The surface this binder covers lies on an MG284/MPN403 family protein from Galactobacillus timonensis. It is formed by several helices and the chain's C-terminal tail, and it mixes hydrophobic side chains with charged ones.

Target sequence: MADNKSTVKTQAEKVAEAKRDDTIMRHLGEVSRACSRNVDLANTLGPGSMIVSPQKLADDTKFIAILQRAVQDLPPKYRLIIEKEYLSISEKGWYKQYFPRSSYAKAKREAVKLVLDILHIDRF

Starting binder, a 79-residue minibinder: MTEEERREYRKFLERERKFLKFYLLPFSGLTKEQIIEKYKERPNSKYSITNQERIEFFEAIFDFLEFVEKELEELEREE

The predicted pose of the binder on its target:
């Protein structure tokens, strides 16, 4: 009798959750690119030259490795979305050769939710 | 570092602080150690990432927040 109330999210809650997930994933993409630049720069300039500390470099390397492994756990369809939409800078409309337009938005939300679940970014 | 560069770095750090606090919001009321214990108590999933790796990822986020707050303190002190 009351189970629908305990499990039903309002439309506002669903929209907010989707926006939160997208915000988190876009930020993870920005951080991932910044971390990759730090690692690439350290490899180019050599040890001791440095803009970032050895501890920061180790943290950046670990962050990239863990994020990349989570992405590799995704089904190929979702992996492509995360890589193209969030982790790299792609042309607008890149998805059109891979997905019908009518299904892309849903597939994107599913991909983001799955990668965040893989990372165990808990959502209560 | 120029004043313009300092201002842009401060804006970056303030945005990062906001995001990291937003990311950590589901864990509100728990200490770093309590959250790590929650991950240790979970069974490992069938995904390639282990609970130890999830702990390490989570620790990196906390360490980044600490770094960001420290940097913001330094910028205020230099004003």
């Amino acid at each position: 009798m009351a189970d629908n109330k305990s499990t039903v999210k309002t439309q506002a809650e669903k929209v907010a959750e989707a926006k939160r997930d997208d915000t988190i994933m876009r930020h993870l993409g920005e951080v991932s690119r910044a971390c990759s630049r730090n690692v690439d720069l350290a490899n180019t300039l050599g040890p001791g030259s440095m803009i970032v500390s050895p501890q920061k470099l180790a943290d950046d390397t670990k962050f990239i490795a863990i994020l990349q492994r989570a992405v590799q756990d995704l089904p190929p369809k979702y992996r492509l979305i995360i890589e193209k939409e969030y982790l790299s800078i792609s042309e607008k409309g890149w998805y059109k050769q891979y997905f019908p337009r009518s299904s892309y938005a849903k597939a994107k939300r599913e991909a983001v939710k799955l990668v965040l679940d893989i990372l165990h970014i808990d959502r209560f | 570092m120029t004043e313009e560069e300092r201002r842009e770095y401060r804006k970056f750090l303030e945005r990062e602080r906001k995001f990291l606090k937003f990311y950590l919001l589901p864990f509100s009321g728990l200490t770093k150690e309590q959250i790590i214990e929650k991950y240790k108590e979970r069974p490992n999933s069938k995904y390639s990432i282990t609970n130890q790796e999830r702990i390490e990822f989570f620790e990196a986020i906390f360490d980044f927040l600490e770094f960001v707050e420290k940097e913001l303190e330094e910028l205020e002190r230099e004003e």

Every structure and binding outcome here is a computed prediction, with no affinity measurement behind it. Each variant is built on the running best and compared with it.

## Variant 1: position 19

When phenylalanine 19 to histidine is modeled in the binder's first helix, the complex is destabilized. Neither version settles into a reliable placement on the target, so contacts cannot explain the loss. The starting design remains the running best.

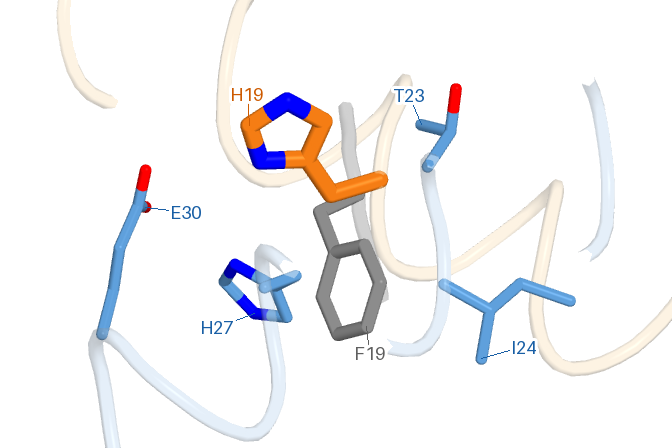
Phenylalanine 19 to histidine near target Ile24 and His27, with the old side chain gray, the new one orange and target residues blue. Only one of the repeated predictions is pictured each time, with dashes for its possible hydrogen bonds; some don't hold up in repeat predictions, and the text doesn't count them.

## Variant 2: positions 12, 28 and 67

The predicted affinity conferred by phenylalanine 12 to asparagine, serine 28 to leucine and phenylalanine 67 to tryptophan exceeds that of the running best. The binder now has a defined placement. In its first helix, Leu28 rests against target Ile121 and Phe124, a natural hydrophobic match, while Asn12 finds no lasting partner. Trp67, in the third helix, grazes target Lys56. Credit cannot be divided, and all three changes carry forward.

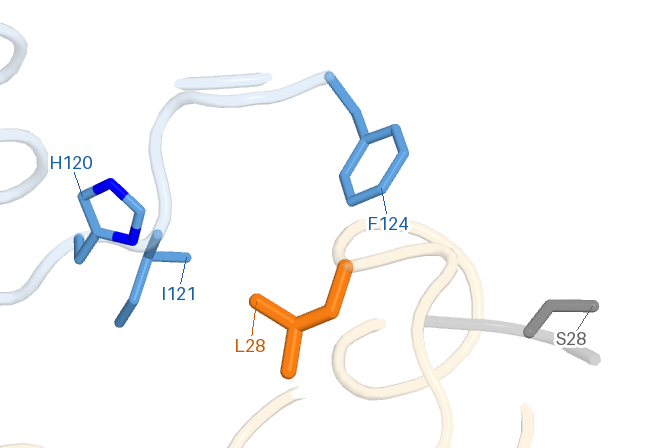
Serine 28 to leucine beside target Ile121 and Phe124, with the old binder superimposed on the new pose.

## Variant 3: position 38

Predicted binding after lysine 38 to serine: about unchanged. In the binder's second helix, the lysine has no persistent target contact, and serine only brushes target Phe124. A few contacts appear elsewhere without evident benefit, and Lys38 stays.

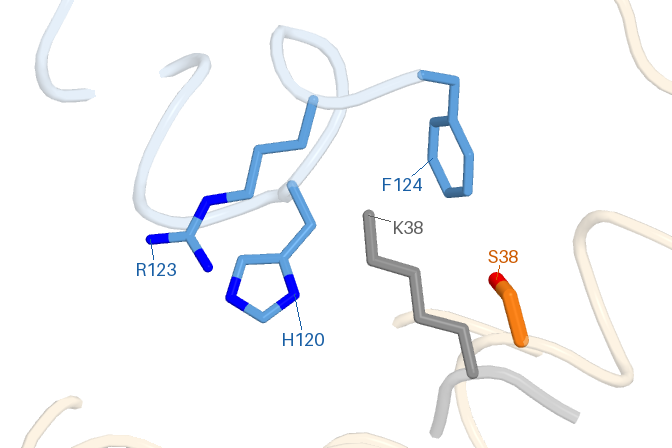
Lysine 38 to serine near target His120, Arg123 and Phe124.

## Variant 4: position 39

It seems that tyrosine 39 to tryptophan, placed in the running best, is inconsequential for predicted binding. This second-helix tyrosine lies against target His120, and the larger ring also reaches target Phe124. An extra contact need not bring a gain, and the change is dropped.

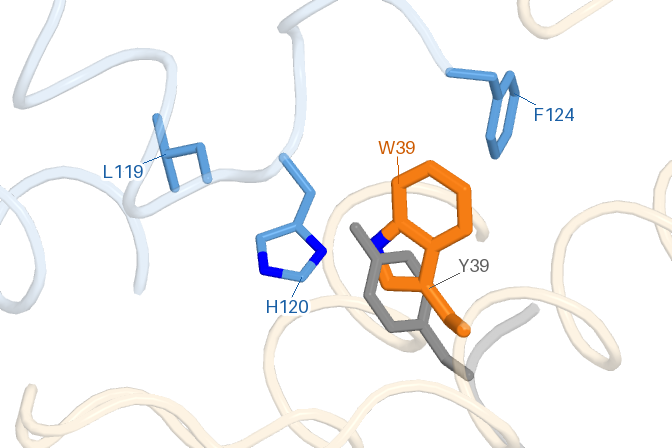
Tyrosine 39 to tryptophan beside target His120 and Phe124.

## Variant 5: position 39

The tyrosine 39 to leucine mutant is expected to bind more avidly than the running best. Leucine touches target His120 and Phe124, just as tryptophan does, so perhaps a compact aliphatic group fits there more easily than either ring. Hydrogen bonds also appear from binder Arg42 to the target's Arg123 backbone and from binder Tyr47 to target Asp117. Leu39 carries forward.

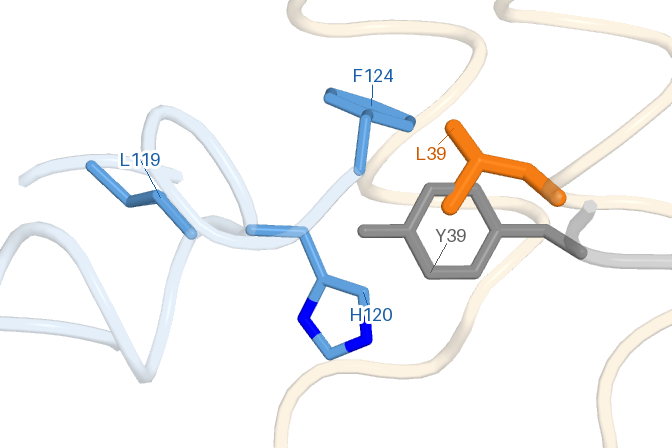
Tyrosine 39 to leucine beside target His120 and Phe124.

## Variant 6: position 16

When glutamate 16 to methionine is modeled, the complex is greatly stabilized. The glutamate, in the binder's first helix, sits close to target Glu30, pairing two negative charges. Neutral, flexible methionine instead leans on target Ala34. Relieved repulsion and added hydrophobic contact probably both help, even though the two hydrogen bonds just gained disappear. Met16 joins the running best.

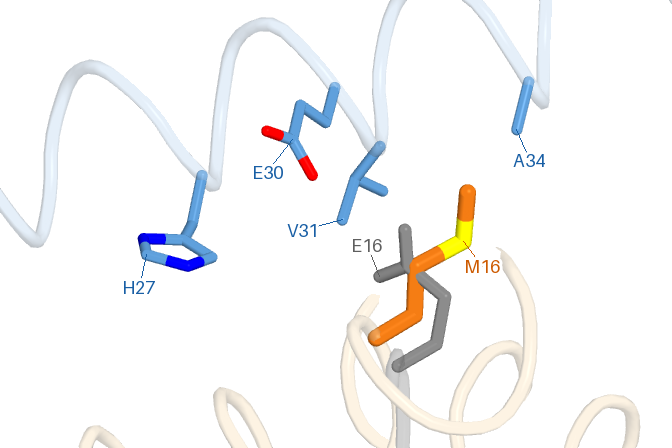
Glutamate 16 to methionine near target Glu30, Val31 and Ala34.

## Variant 7: position 19

The predicted affinity conferred by phenylalanine 19 to tyrosine trails far behind that of the running best. Phenylalanine nestles against target Ile24 and His27, but with one added hydroxyl the binder can no longer be placed reliably. Histidine also fares worse here, suggesting that this site disfavors polar groups on the ring. Phe19 stays.

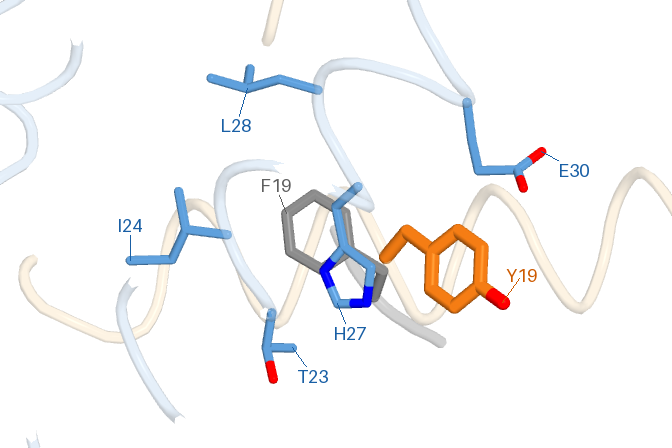
Phenylalanine 19 to tyrosine near target Ile24, His27 and Leu28.

## Variant 8: position 23

Predicted binding after tyrosine 23 to glycine: sharply reduced. This first-helix tyrosine covers target Arg20, Thr23 and Ile24, whereas glycine has no side chain to offer. Its binder neighbors Phe19 and Phe27 lose contacts too. Glycine's flexibility may also weaken the helix, and Tyr23 is retained.

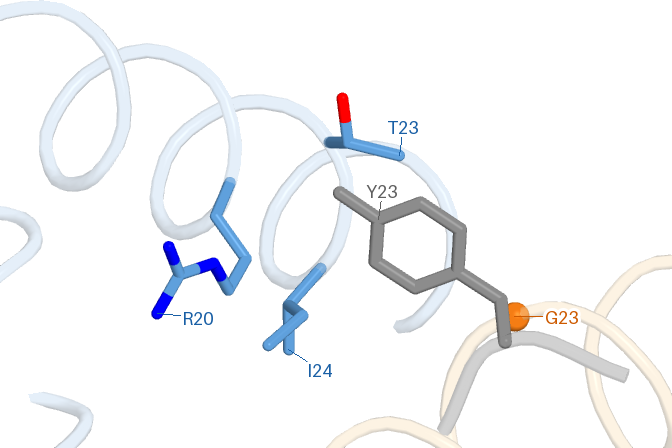
Tyrosine 23 to glycine beside target Arg20, Thr23 and Ile24.

## Variant 9: positions 9 and 60

It seems that tyrosine 9 to phenylalanine together with alanine 60 to isoleucine is favorable to predicted binding. Position 9, in the first helix, gives up a faint contact with target Arg37. In the third helix, Ile60 keeps alanine's contacts with target Asp59 and Phe63 and adds Lys62, whose hydrocarbon stem can suit a nonpolar partner. The fuller packing may help, but neither change is tested alone. Both carry forward.

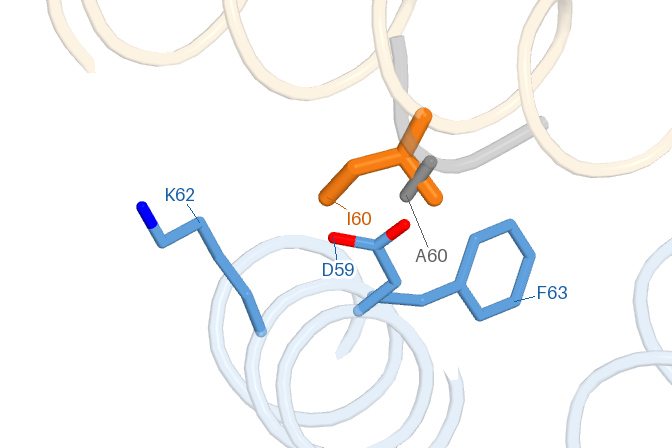
Alanine 60 to isoleucine beside target Asp59, Lys62 and Phe63.

## Variant 10: positions 5 and 47

The mutant combining glutamate 5 to glutamine with tyrosine 47 to asparagine is expected to bind less avidly than the running best. Gln5, in the first helix, skims target Thr44, where glutamate has no regular partner. In a binder loop, Tyr47 lies against target Asp73 and Ile118, but asparagine keeps only Ile118. This pair alone cannot show which change is responsible, and neither is kept.

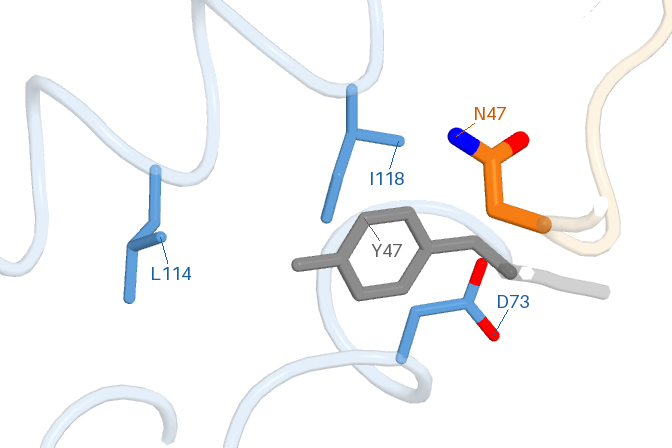
Tyrosine 47 to asparagine near target Asp73 and Ile118.

## Variant 11: positions 38 and 58

When lysine 38 to isoleucine and phenylalanine 58 to tryptophan are modeled together, the complex is strongly destabilized. Binder Lys38 by now contacts target Phe124, as does its replacement. Third-helix Phe58 meets target His120, Ile121 and Phe124; tryptophan loses His120, and binder Phe27 slips off target Ile121 and Asp122. The larger ring may crowd this site, though isoleucine could also be responsible. Both changes are discarded.

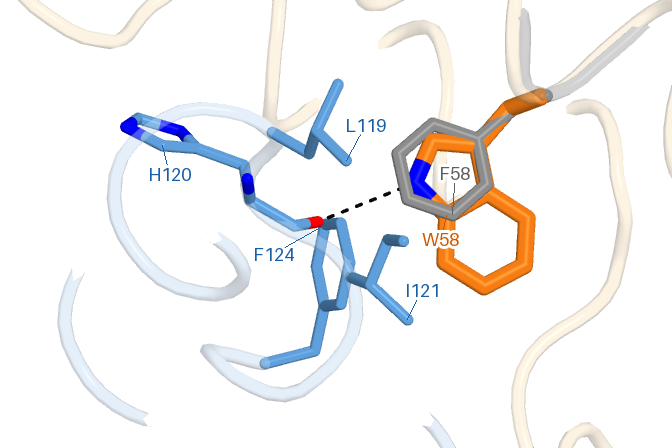
Phenylalanine 58 to tryptophan near target His120, Ile121 and Phe124.

## Variant 12: positions 27 and 28

The predicted affinity conferred by phenylalanine 27 to leucine with leucine 28 to valine falls far short of the running best's. Binder Phe27 spans target Arg20, Ile24, Ile121, Asp122 and Arg123, while binder Leu28 meets Ile121 and Phe124. Neither smaller replacement holds a contact. Hydrophobicity without enough reach appears insufficient, and the pair is rejected.

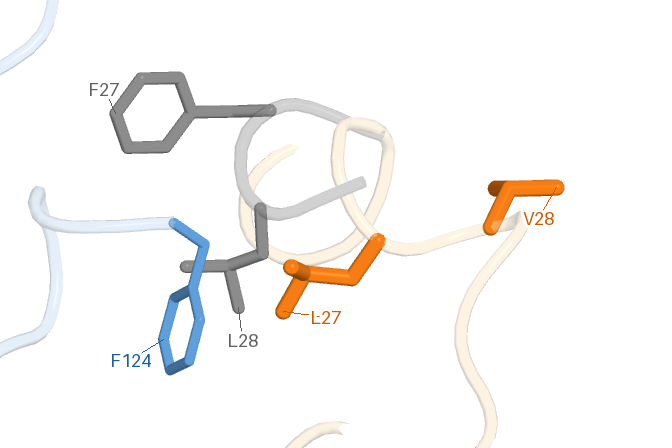
Phenylalanine 27 to leucine and leucine 28 to valine near target Phe124, with the old binder superimposed on the new pose.

## Variant 13: position 43

Predicted binding after proline 43 to glycine: greatly reduced. Neither residue maintains contact with the target, and small shifts elsewhere hardly explain the loss. Proline restricts the backbone while glycine frees it, so it may brace the binder loop carrying Arg42 and Tyr47. Pro43 stays.

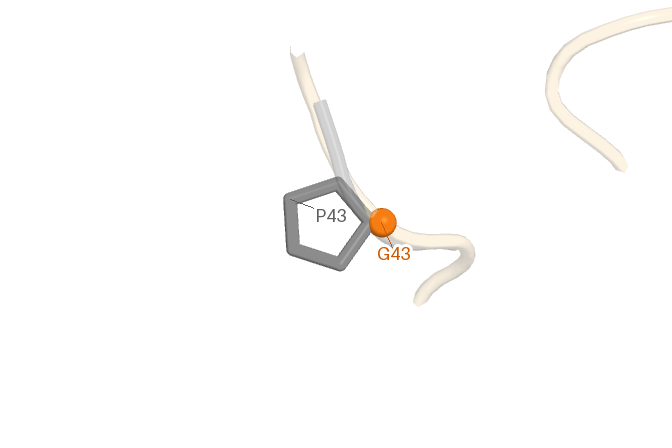
Proline 43 to glycine, with no target residue close enough to be drawn.

## Variant 14: position 27

It seems that phenylalanine 27 to alanine is highly unfavorable to predicted binding. Alanine keeps target Arg20 but loses Ile24 and the tail from Ile121 to Arg123. Binder Arg42 and Ile49 also lose hydrogen bonds to target His120 and Asp73, respectively. This single change suggests that a broad ring is needed to bridge the target's helix and tail. Phe27 remains.

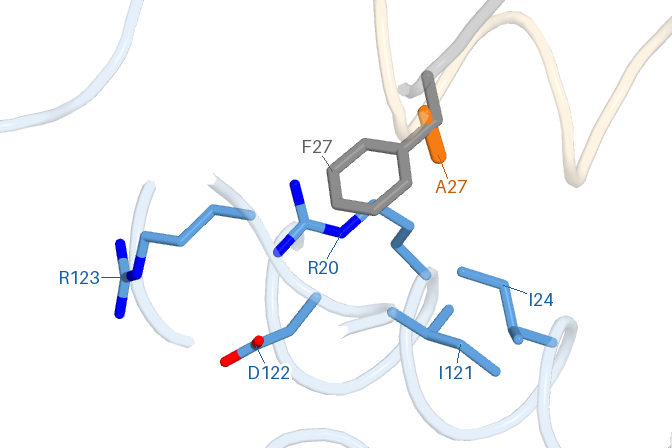
Phenylalanine 27 to alanine near target Arg20, Ile24 and Ile121 to Arg123.

## Variant 15: position 47

The tyrosine 47 to asparagine mutant is expected to bind less avidly than the running best. Again the shorter side chain keeps target Ile118 and loses Asp73, while binder Phe19 and Tyr23 shed contacts. This change alone thus suffices for a loss like that of variant 10, perhaps because the ring helps seat the binder. Tyr47 stays.

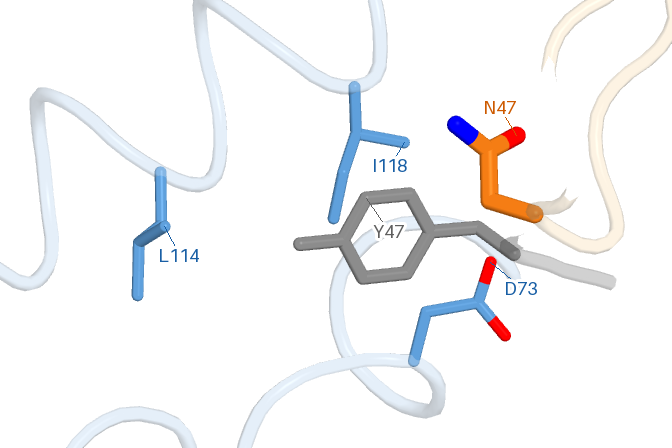
Tyrosine 47 to asparagine, made alone, near target Asp73, Leu114 and Ile118.

## Variant 16: position 56

When glutamate 56 to isoleucine is modeled, the complex is essentially unaffected. The third-helix glutamate lightly touches target Lys62 and Ile66, while isoleucine sits more firmly against Ile66 alone. Added hydrophobic contact may merely offset a lost attraction to the lysine. The change is not adopted.

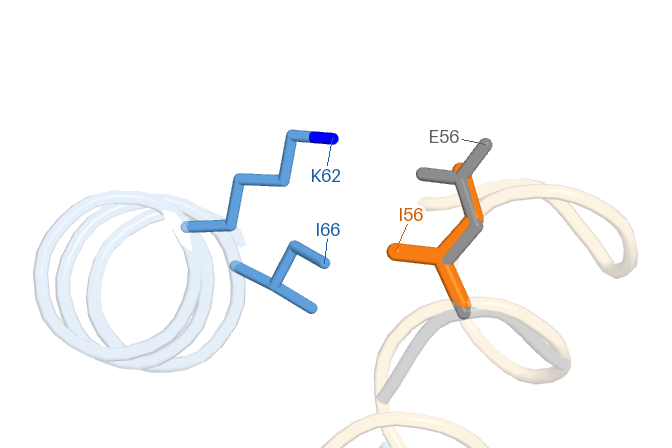
Glutamate 56 to isoleucine beside target Lys62 and Ile66.

## Variant 17: position 28

The predicted affinity conferred by leucine 28 to phenylalanine trails that of the running best. Both side chains meet target Ile121 and Phe124, but binder Phe19 now loses target Ile24 and Leu28, and binder Tyr23 loses target Thr23. The bulkier ring may nudge the first helix out of position. The binder keeps its leucine.

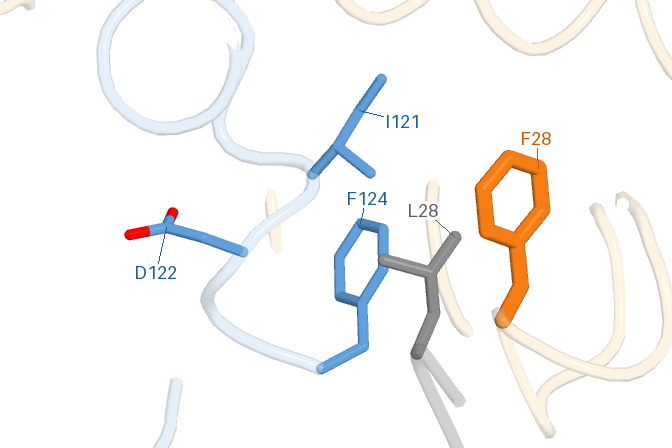
Leucine 28 to phenylalanine beside target Ile121 and Phe124.

## What the target asks of a binder

The best design overall is variant 9, predicted to bind far better than the start and with a confidently modeled interface. It carries Phe9, Asn12, Met16, Leu28, Leu39, Ile60 and Trp67.

Final binder: MTEEERREFRKNLERMRKFLKFYLLPFLGLTKEQIIEKLKERPNSKYSITNQERIEFFEIIFDFLEWVEKELEELEREE

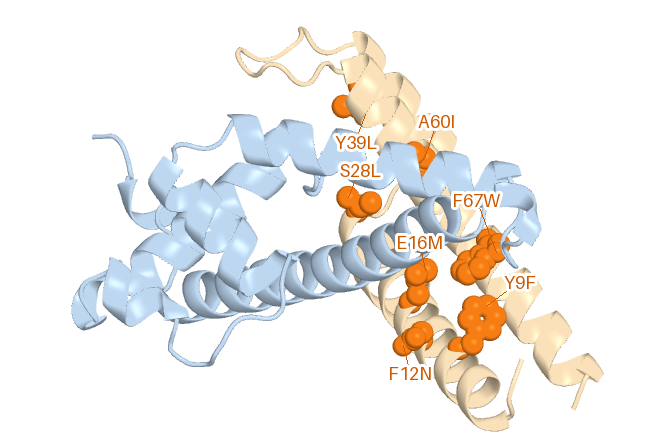
The final complex, with the target pale blue, the binder pale orange and side chains that differ from the start as orange spheres.

The predictions favor an aromatic ridge on the binder's first helix: Phe19 against target Ile24, His27 and Leu28, Tyr23 over Arg20 and Thr23, and Phe27 bridging to the target's tail. Binder position 16 does better with a neutral, hydrophobic side chain, while binder Arg15 supplies a salt bridge to target Glu30.

Around target His120, Ile121 and Phe124, the models favor closely fitted hydrophobic groups: binder Leu28, Leu39 and Phe58. The binder's loop does best keeping Pro43 and Tyr47. In its third helix, Phe57, Ile60 and Phe64 gather around target Phe63, although none is tested individually.

The predictions argue against negative charge facing target Glu30, polar rings at binder position 19, small side chains at 23, 27 or 47, extra bulk at 28, and glycine in place of Pro43.